# Nanobody substitutions at the Cas2 interface

The target was the bacterial CRISPR-associated endoribonuclease Cas2.

Target sequence: MRVLLFFDLPMETPKERYFYNRFRRSLLKEGFIMQQKSVYTKLALNSSSVNLIKSRIKKDLPPNGLVQVLVVTERQFSSVDTFIGEVHYSNLDSTDRLIIL

Starting nanobody, numbered sequentially along the chain: QVQLQESGGGLVQAGGSLRLSCAASGSIAGLSRVGWYRQAPGKLRELVAAIYLNGNTYYADSVKGRFTISRDNAKNTVYLQMNSLKAEDTAVYYCNARRLSLAGMSEYWGQGTQVTVSS

Backbone model:
Amino acid sequence: MRVLLFFDLPMETPKERYFYNRFRRSLLKEGFIMQQKSVYTKLALNSSSVNLIKSRIKKDLPPNGLVQVLVVTERQFSSVDTFIGEVHYSNLDSTDRLIIL
Amino acid sequence: QVQLQESGGGLVQAGGSLRLSCAASGSIAGLSRVGWYRQAPGKLRELVAAIYLNGNTYYADSVKGRFTISRDNAKNTVYLQMNSLKAEDTAVYYCNARRLSLAGMSEYWGQGTQVTVSS
């Protein structure tokens, strides 16, 4: 299984940027991989692992914005570019953690 | 592609009200955020209000309590109700939308609508 996490968070004030960066660092610390800006993924072995991952995400949620979580099979993930746009694999070879957008 | 069309701008006296509309050419149900920016002459563009897909809202401090953002998914339209208007609210107002996908975040912009608040 693969856990997909999408977020759209406010960054207009210094306080909002603090929570934005804190949440992003928390995802990386939990073993999420940045797929694109605002799109993170993590491999999960089973449903119990998915529940633990979701629980940890809920503990560090930013105070405002949108966070969405989708769980897919590995087969579904391998076909993802069919429906919701291109996956930019160049992010896997770059310093995406340092991308300023 | 999503195209955004603003309407409802115009001239209003201080203390008055306007309602801006942002109509989308496609469904807004899949957009992570729809919001309003404004830009006055000689000023930077600023986010005024936004509504997220989950219903969460954002308001700039300068408009809290006076402006209300709302969404009608059936009409693919987002509204900004602007009450107690002040001269400092004079600006071009732009509708902005964001879409999340595995390709990242995409942004879409309207052409803008002028709001002028006379003293």

Every structure and binding outcome here came from computation, not from experiment.

## The three CDR loops

The first mutant carried L102->G in the binder's CDR3, where leucine had rested against target F6 and V80. The substitution seemed, in the prediction, to diminish affinity relative to the template, meaning the best design so far, here the starting nanobody. The mutant could not be placed reliably on the target. Glycine removes the side chain and loosens the backbone, so a useful hydrophobic contact was probably lost.

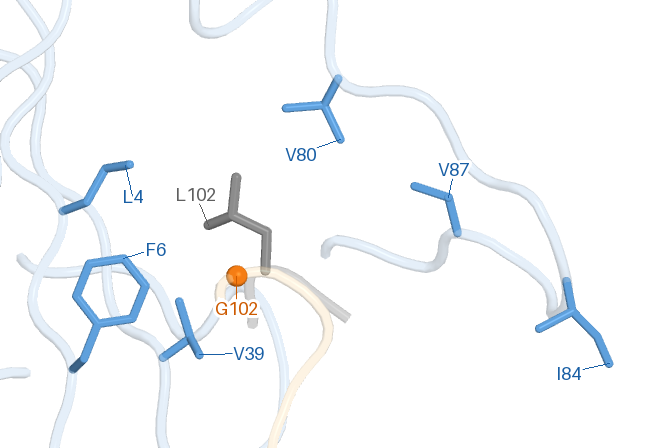
L102->G near target F6 and V80, with the old side chain in gray, the new residue in orange and target residues in blue. The close-ups each come from a single predicted structure, whose polar contacts are dashed; the text follows the consensus of the predictions, so the two can differ.

The next mutant combined R33->S in CDR1 with G104->L in CDR3. Binder R33 had only grazed target D8 and E12, and G104 had lain at the edge of target Q36, K37 and V39. The pair was expected to weaken binding greatly. No dependable complex emerged, and such light contacts did little to explain why. Losing a positive charge near two acidic residues may have mattered, as may adding bulk at a glycine.

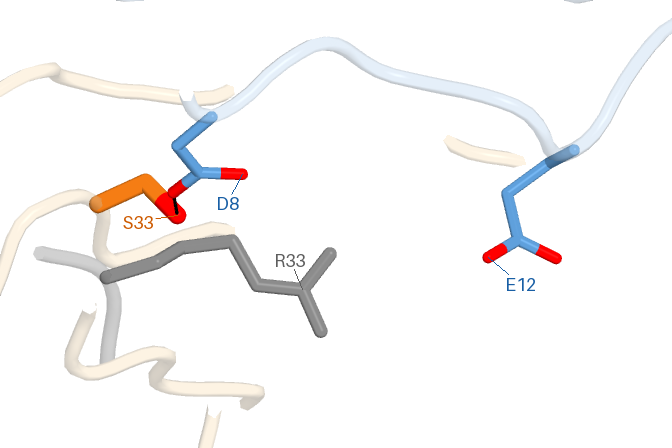
R33->S beside target D8 and E12.

Y52->R and N54->L both fell in CDR2. Binder Y52 had leaned on target D8 and G65, while N54 had hydrogen-bonded to the backbone of target G65 and touched L66. Following these substitutions, the target was predicted to be bound far worse than by the template. The binding mode became uncertain. Leucine cannot supply asparagine's side-chain hydrogen bond, and arginine, although opposite in charge to D8, may have been a poor replacement for a ring.

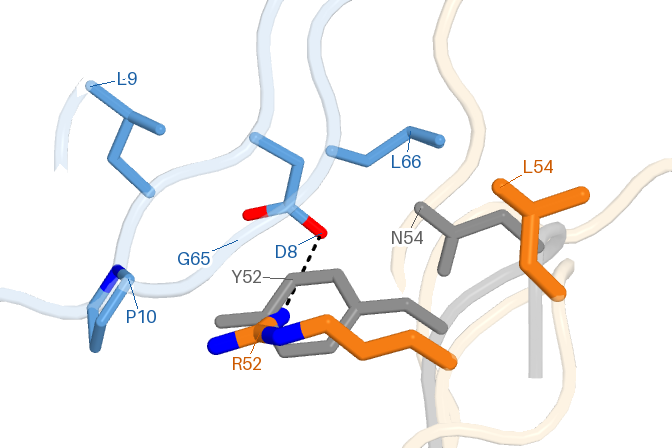
Y52->R and N54->L near target D8, G65 and L66.

L102->W put a large aromatic residue in place of the CDR3 leucine that met target F6 and V80. It made predicted binding weaker. With no trustworthy pose, there were no contacts to explain the result. It showed only that extra hydrophobic bulk at 102 was not sufficient in this template.

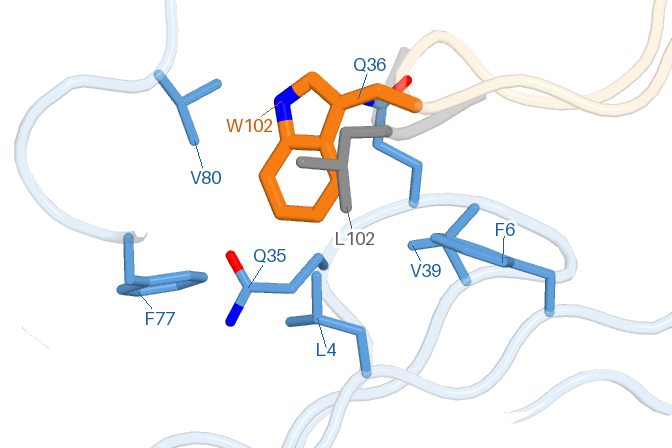
L102->W among target L4, F6, V39, F77 and V80.

R33->I was paired with N54->K, replacing the binder arginine on the fringe of target D8 and E12 and the asparagine bonded to the target's G65 backbone. Per the model, binding moved sharply downward from the template. The orientation on the target was unresolved. Lysine is probably too long to reproduce asparagine's bond, and isoleucine has no charge, though the two effects could not be separated.

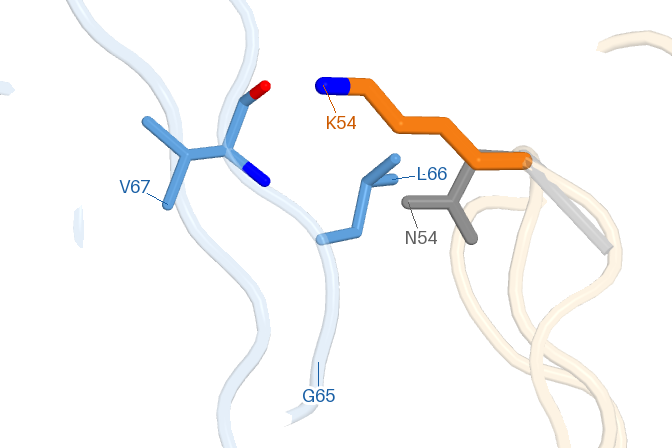
N54->K near target G65, L66 and V67, with the mutant laid onto the earlier design's pose.

The binder was next changed by L53->M, at a CDR2 leucine lying against target L66. What followed for predicted binding was essentially no net effect, and the template stayed as it was. Methionine kept the L66 contact, which suggested that either nonpolar side chain could cover this spot.

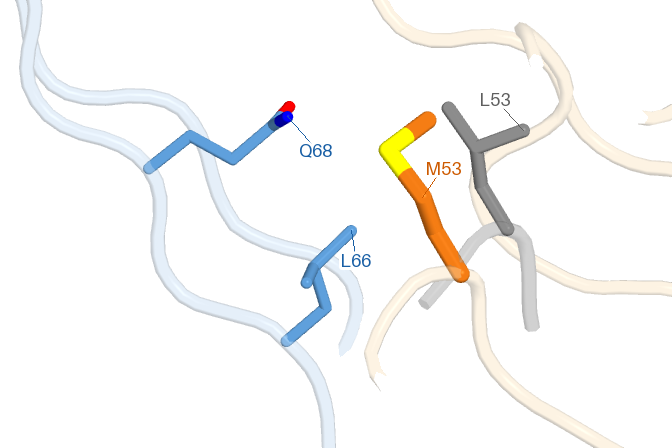
L53->M beside target L66 and Q68.

## CDR3 along the target's strands

L100->K and S101->L altered neighboring CDR3 residues. Binder L100 had sat against target F6 and F7, whereas S101 had just brushed target F6 and V39. In the model, the pair seemed to diminish affinity severely. No credible complex was found. Placing a charge against hydrophobic strand residues was a plausible cause, although the larger side chain at 101 could also have contributed.

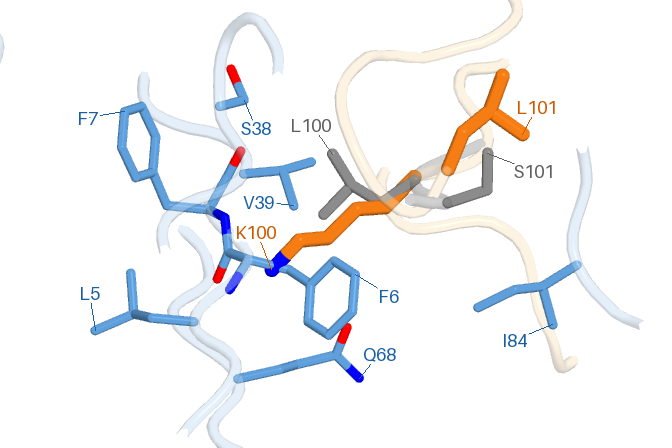
L100->K and S101->L near target F6, F7 and V39, with the mutant superimposed on the earlier design's pose.

R98->F replaced the CDR3 arginine that formed a salt bridge with target D8. The substitution was expected to weaken binding drastically, and the mutant had no well-defined position on the target. As a lone substitution, it gave direct evidence that R98 mattered. Phenylalanine offers neither charge nor hydrogen bonds, so it probably left the D8 carboxylate without an important partner.

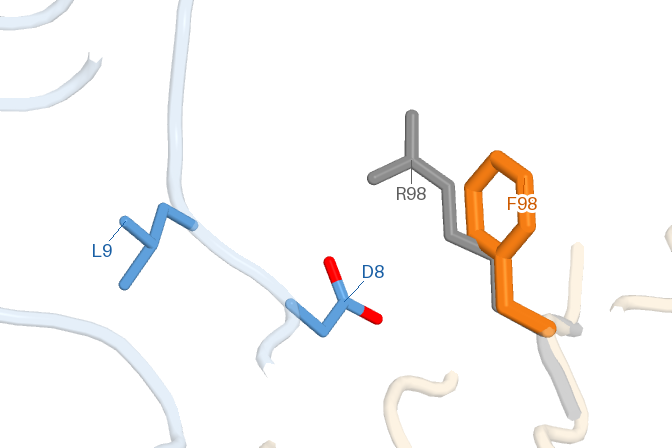
R98->F beside target D8 and L9, with the mutant laid onto the earlier design's pose.

## CDR2 and its partners in CDR1 and CDR3

Y58->L in CDR2 came with A103->V in CDR3. Binder Y58 had rested on target E12, and A103 had made glancing contact with target Q36 and I84. Following these substitutions, the target was predicted to be bound far better than by the template, and this mutant became the new template. L58 now lay against target P10, while V103 remained peripheral. Leucine plausibly suited the nonpolar proline ring, but neither substitution was tested alone, so the credit could not be assigned.

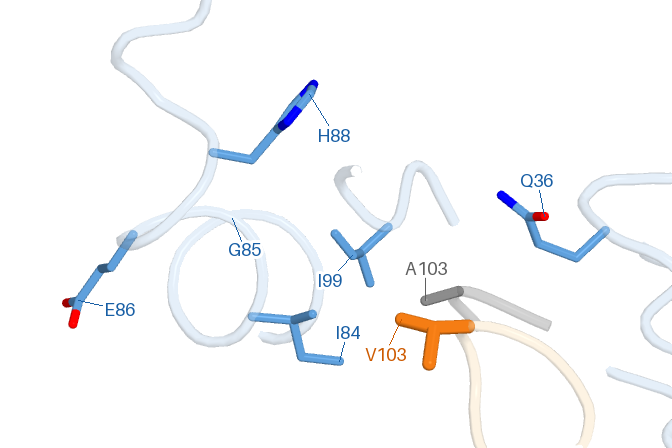
A103->V near target Q36 and I84.

L58->W then replaced the binder leucine that had settled against target P10. It made predicted binding stronger and was carried forward with V103. The tryptophan spanned target P10, E12 and E16 and hydrogen-bonded to E16, a helix residue. The indole probably combined a broad face for the proline with an NH donor for the glutamate, reaching partners that neither leucine nor tyrosine had engaged together.

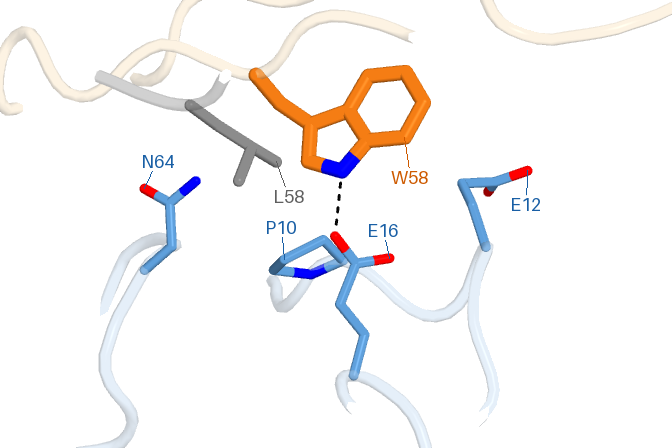
L58->W among target P10, E12 and E16.

L53->Y and G104->L changed the binder leucine against target L66 and the glycine bordering target Q36, K37 and V39. Per the model, binding moved steeply downward relative to the template. The complex could not be modelled with confidence. Both mutants containing G104->L had now fared poorly, hinting that the loop needed glycine's small size or flexibility. Each carried a second substitution, however, and tyrosine may have fitted badly at 53.

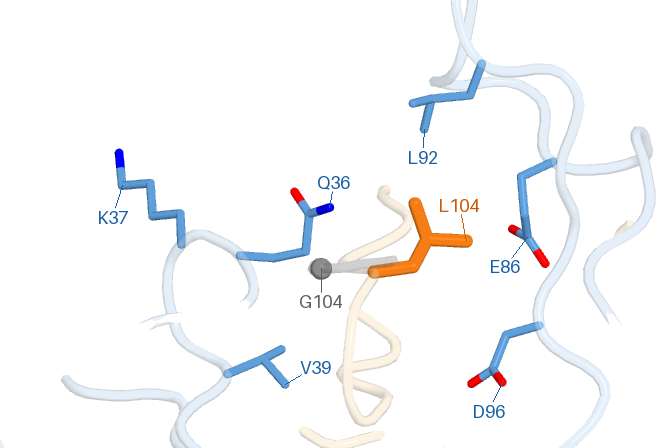
G104->L near target Q36, K37 and V39, with the mutant superimposed on the earlier design's pose.

The binder was then changed by S32->G in CDR1 and Y52->F in CDR2. S32 had touched and hydrogen-bonded to target D8, and Y52 had lain against target D8, G65 and L66. What followed for predicted binding was heavy impairment, with no reliable pose. Each substitution removed a hydroxyl from a residue adjoining D8, so the aspartate may have lost polar support. Only the serine had shown a hydrogen bond to it.

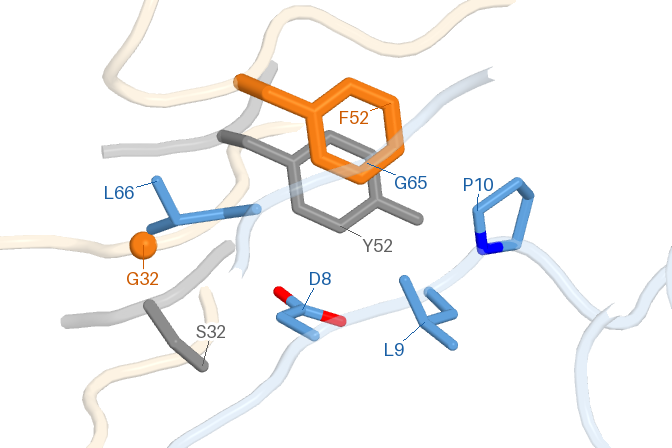
Y52->F and S32->G near target D8, G65 and L66.

## The middle of CDR3 and its surroundings

L102->W was tried in the current template, this time with M105->I. Binder L102 had contacted target F6 and V80, and M105 had contacted target D8. The pair seemed to enhance modelled affinity, and both substitutions entered the template. W102 nestled among target L4, Q35, V39, T41, F77, V80 and L92, and its backbone hydrogen-bonded to target D93. I105 stayed against D8. In CDR2, binder N54 gained contact with the target's C-terminal L101 and a hydrogen bond to its backbone, while binder N56 gained a bond to target N64.

Filling this largely hydrophobic pocket was a plausible source of the gain. Yet L102->W alone had lowered predicted binding in the starting nanobody, so any benefit apparently depended on I105, on W58 and V103, or on some combination of them.

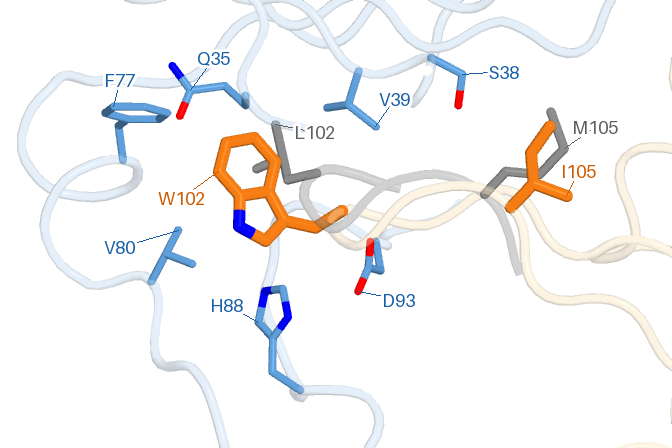
L102->W and M105->I, with target Q35, V39, F77, V80 and D93.

T57->V in CDR2 was combined with S101->N in CDR3. The backbone of binder T57 had hydrogen-bonded to target N64, and S101 had skimmed target F6, V39, D93 and R97. The pair was expected to weaken binding substantially. V57 kept the backbone bond, and N101 lightly touched target F6, V39 and L92. The losses lay elsewhere: binder N54 lost both its bond and its packing with target L101, and W102 lost its bond to target D93. One or both substitutions may therefore have disturbed the fit against the target's C-terminal stretch.

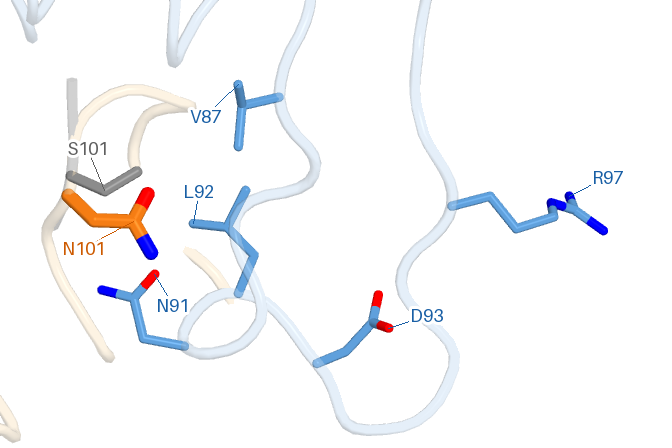
S101->N near target L92, D93 and R97.

## Residues facing target F6, F7 and D8

S32->E and L100->M replaced the binder serine bonded to target D8 and the leucine against target F6 and F7, whose backbone by now also bonded to target R97. Following these substitutions, the target was predicted to be bound much worse than by the template. The pose was uncertain. Glutamate beside D8 would be expected to repel it, so the milder change to methionine could not be judged separately.

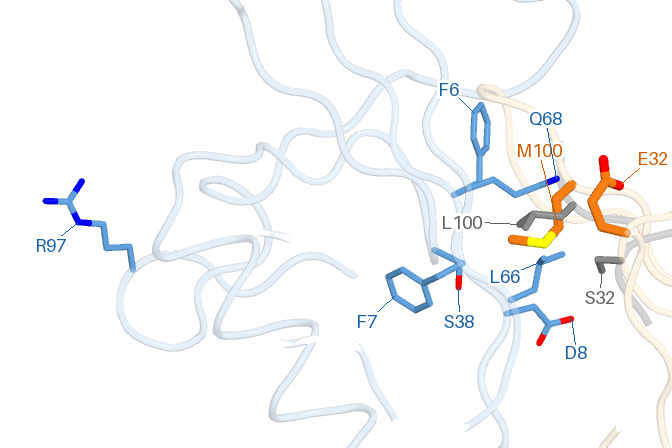
L100->M and S32->E near target F6, F7, D8 and R97.

Y52->H and L100->H put histidines where the binder's tyrosine had met target D8, G65 and L66 and its leucine had met target F6, F7 and R97. Together they made predicted binding far weaker, and no convincing complex remained. Histidine is smaller than tyrosine and more polar than leucine, so packing may have suffered at either site.

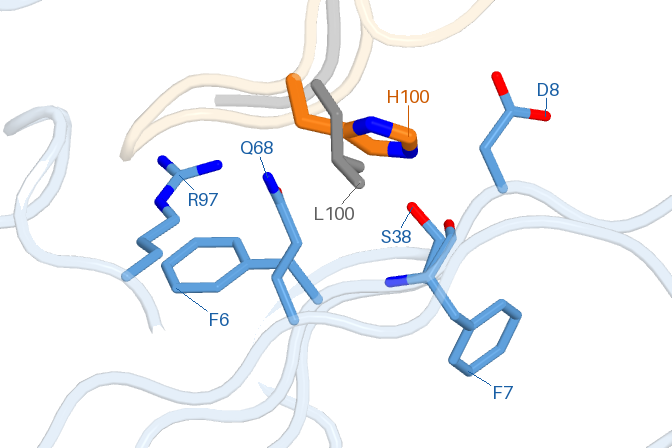
L100->H near target F6, F7 and R97, with the mutant laid onto the earlier design's pose.

L100->P and I105->T changed the same CDR3 leucine, along with the binder isoleucine resting on target D8. Per the model, binding moved far downward from the template. The mutant could not be positioned reliably. Proline restricts the backbone and lacks an amide hydrogen, which may have distorted the loop near target R97, while threonine offers less nonpolar surface than isoleucine.

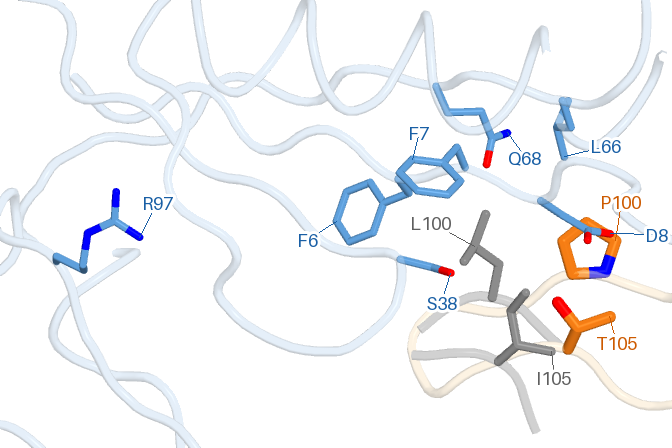
L100->P and I105->T near target F6, F7, D8 and R97.

## What Cas2 wanted from a binder

The best design carried Y58->W, L102->W, A103->V and M105->I. It had a confidently modelled interface and was predicted to bind far better than the starting nanobody.

Final nanobody sequence: QVQLQESGGGLVQAGGSLRLSCAASGSIAGLSRVGWYRQAPGKLRELVAAIYLNGNTWYADSVKGRFTISRDNAKNTVYLQMNSLKAEDTAVYYCNARRLSWVGISEYWGQGTQVTVSS

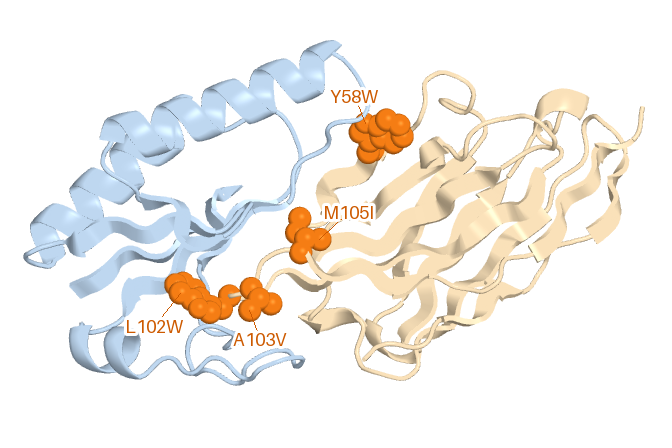
The whole final complex, with the target in pale blue, the binder in pale orange and the side chains that differ from the start as orange spheres.

At target D8, the predictions favored a positive partner in binder R98 and a small hydrogen-bonding one in S32, with Y52 and I105 alongside. Around target N64, G65 and L66, they favored retaining the hydrogen bonds of binder N54, N56 and the T57 backbone, with a nonpolar residue at 53, where leucine and methionine were about equivalent.

The hydrophobic surfaces appeared to suit leucine at binder position 100, against target F6 and F7, and tryptophan at 102, in the pocket lined by target L4, V39, F77, V80 and L92. That tryptophan was favored only in the company of W58, V103 and I105. The clearest single gain was tryptophan at 58, which covered target P10 and bonded to E16.

The predictions argued against losing the R98 salt bridge or stripping the side chain from 102. They also disfavored every mutant that replaced binder S32, R33, Y52, N54, T57, L100, S101 or G104. Those positions were changed only in pairs, so the warnings against an acid beside target D8, a charge or proline at binder 100, and bulk at binder 101 or 104 remained inferences.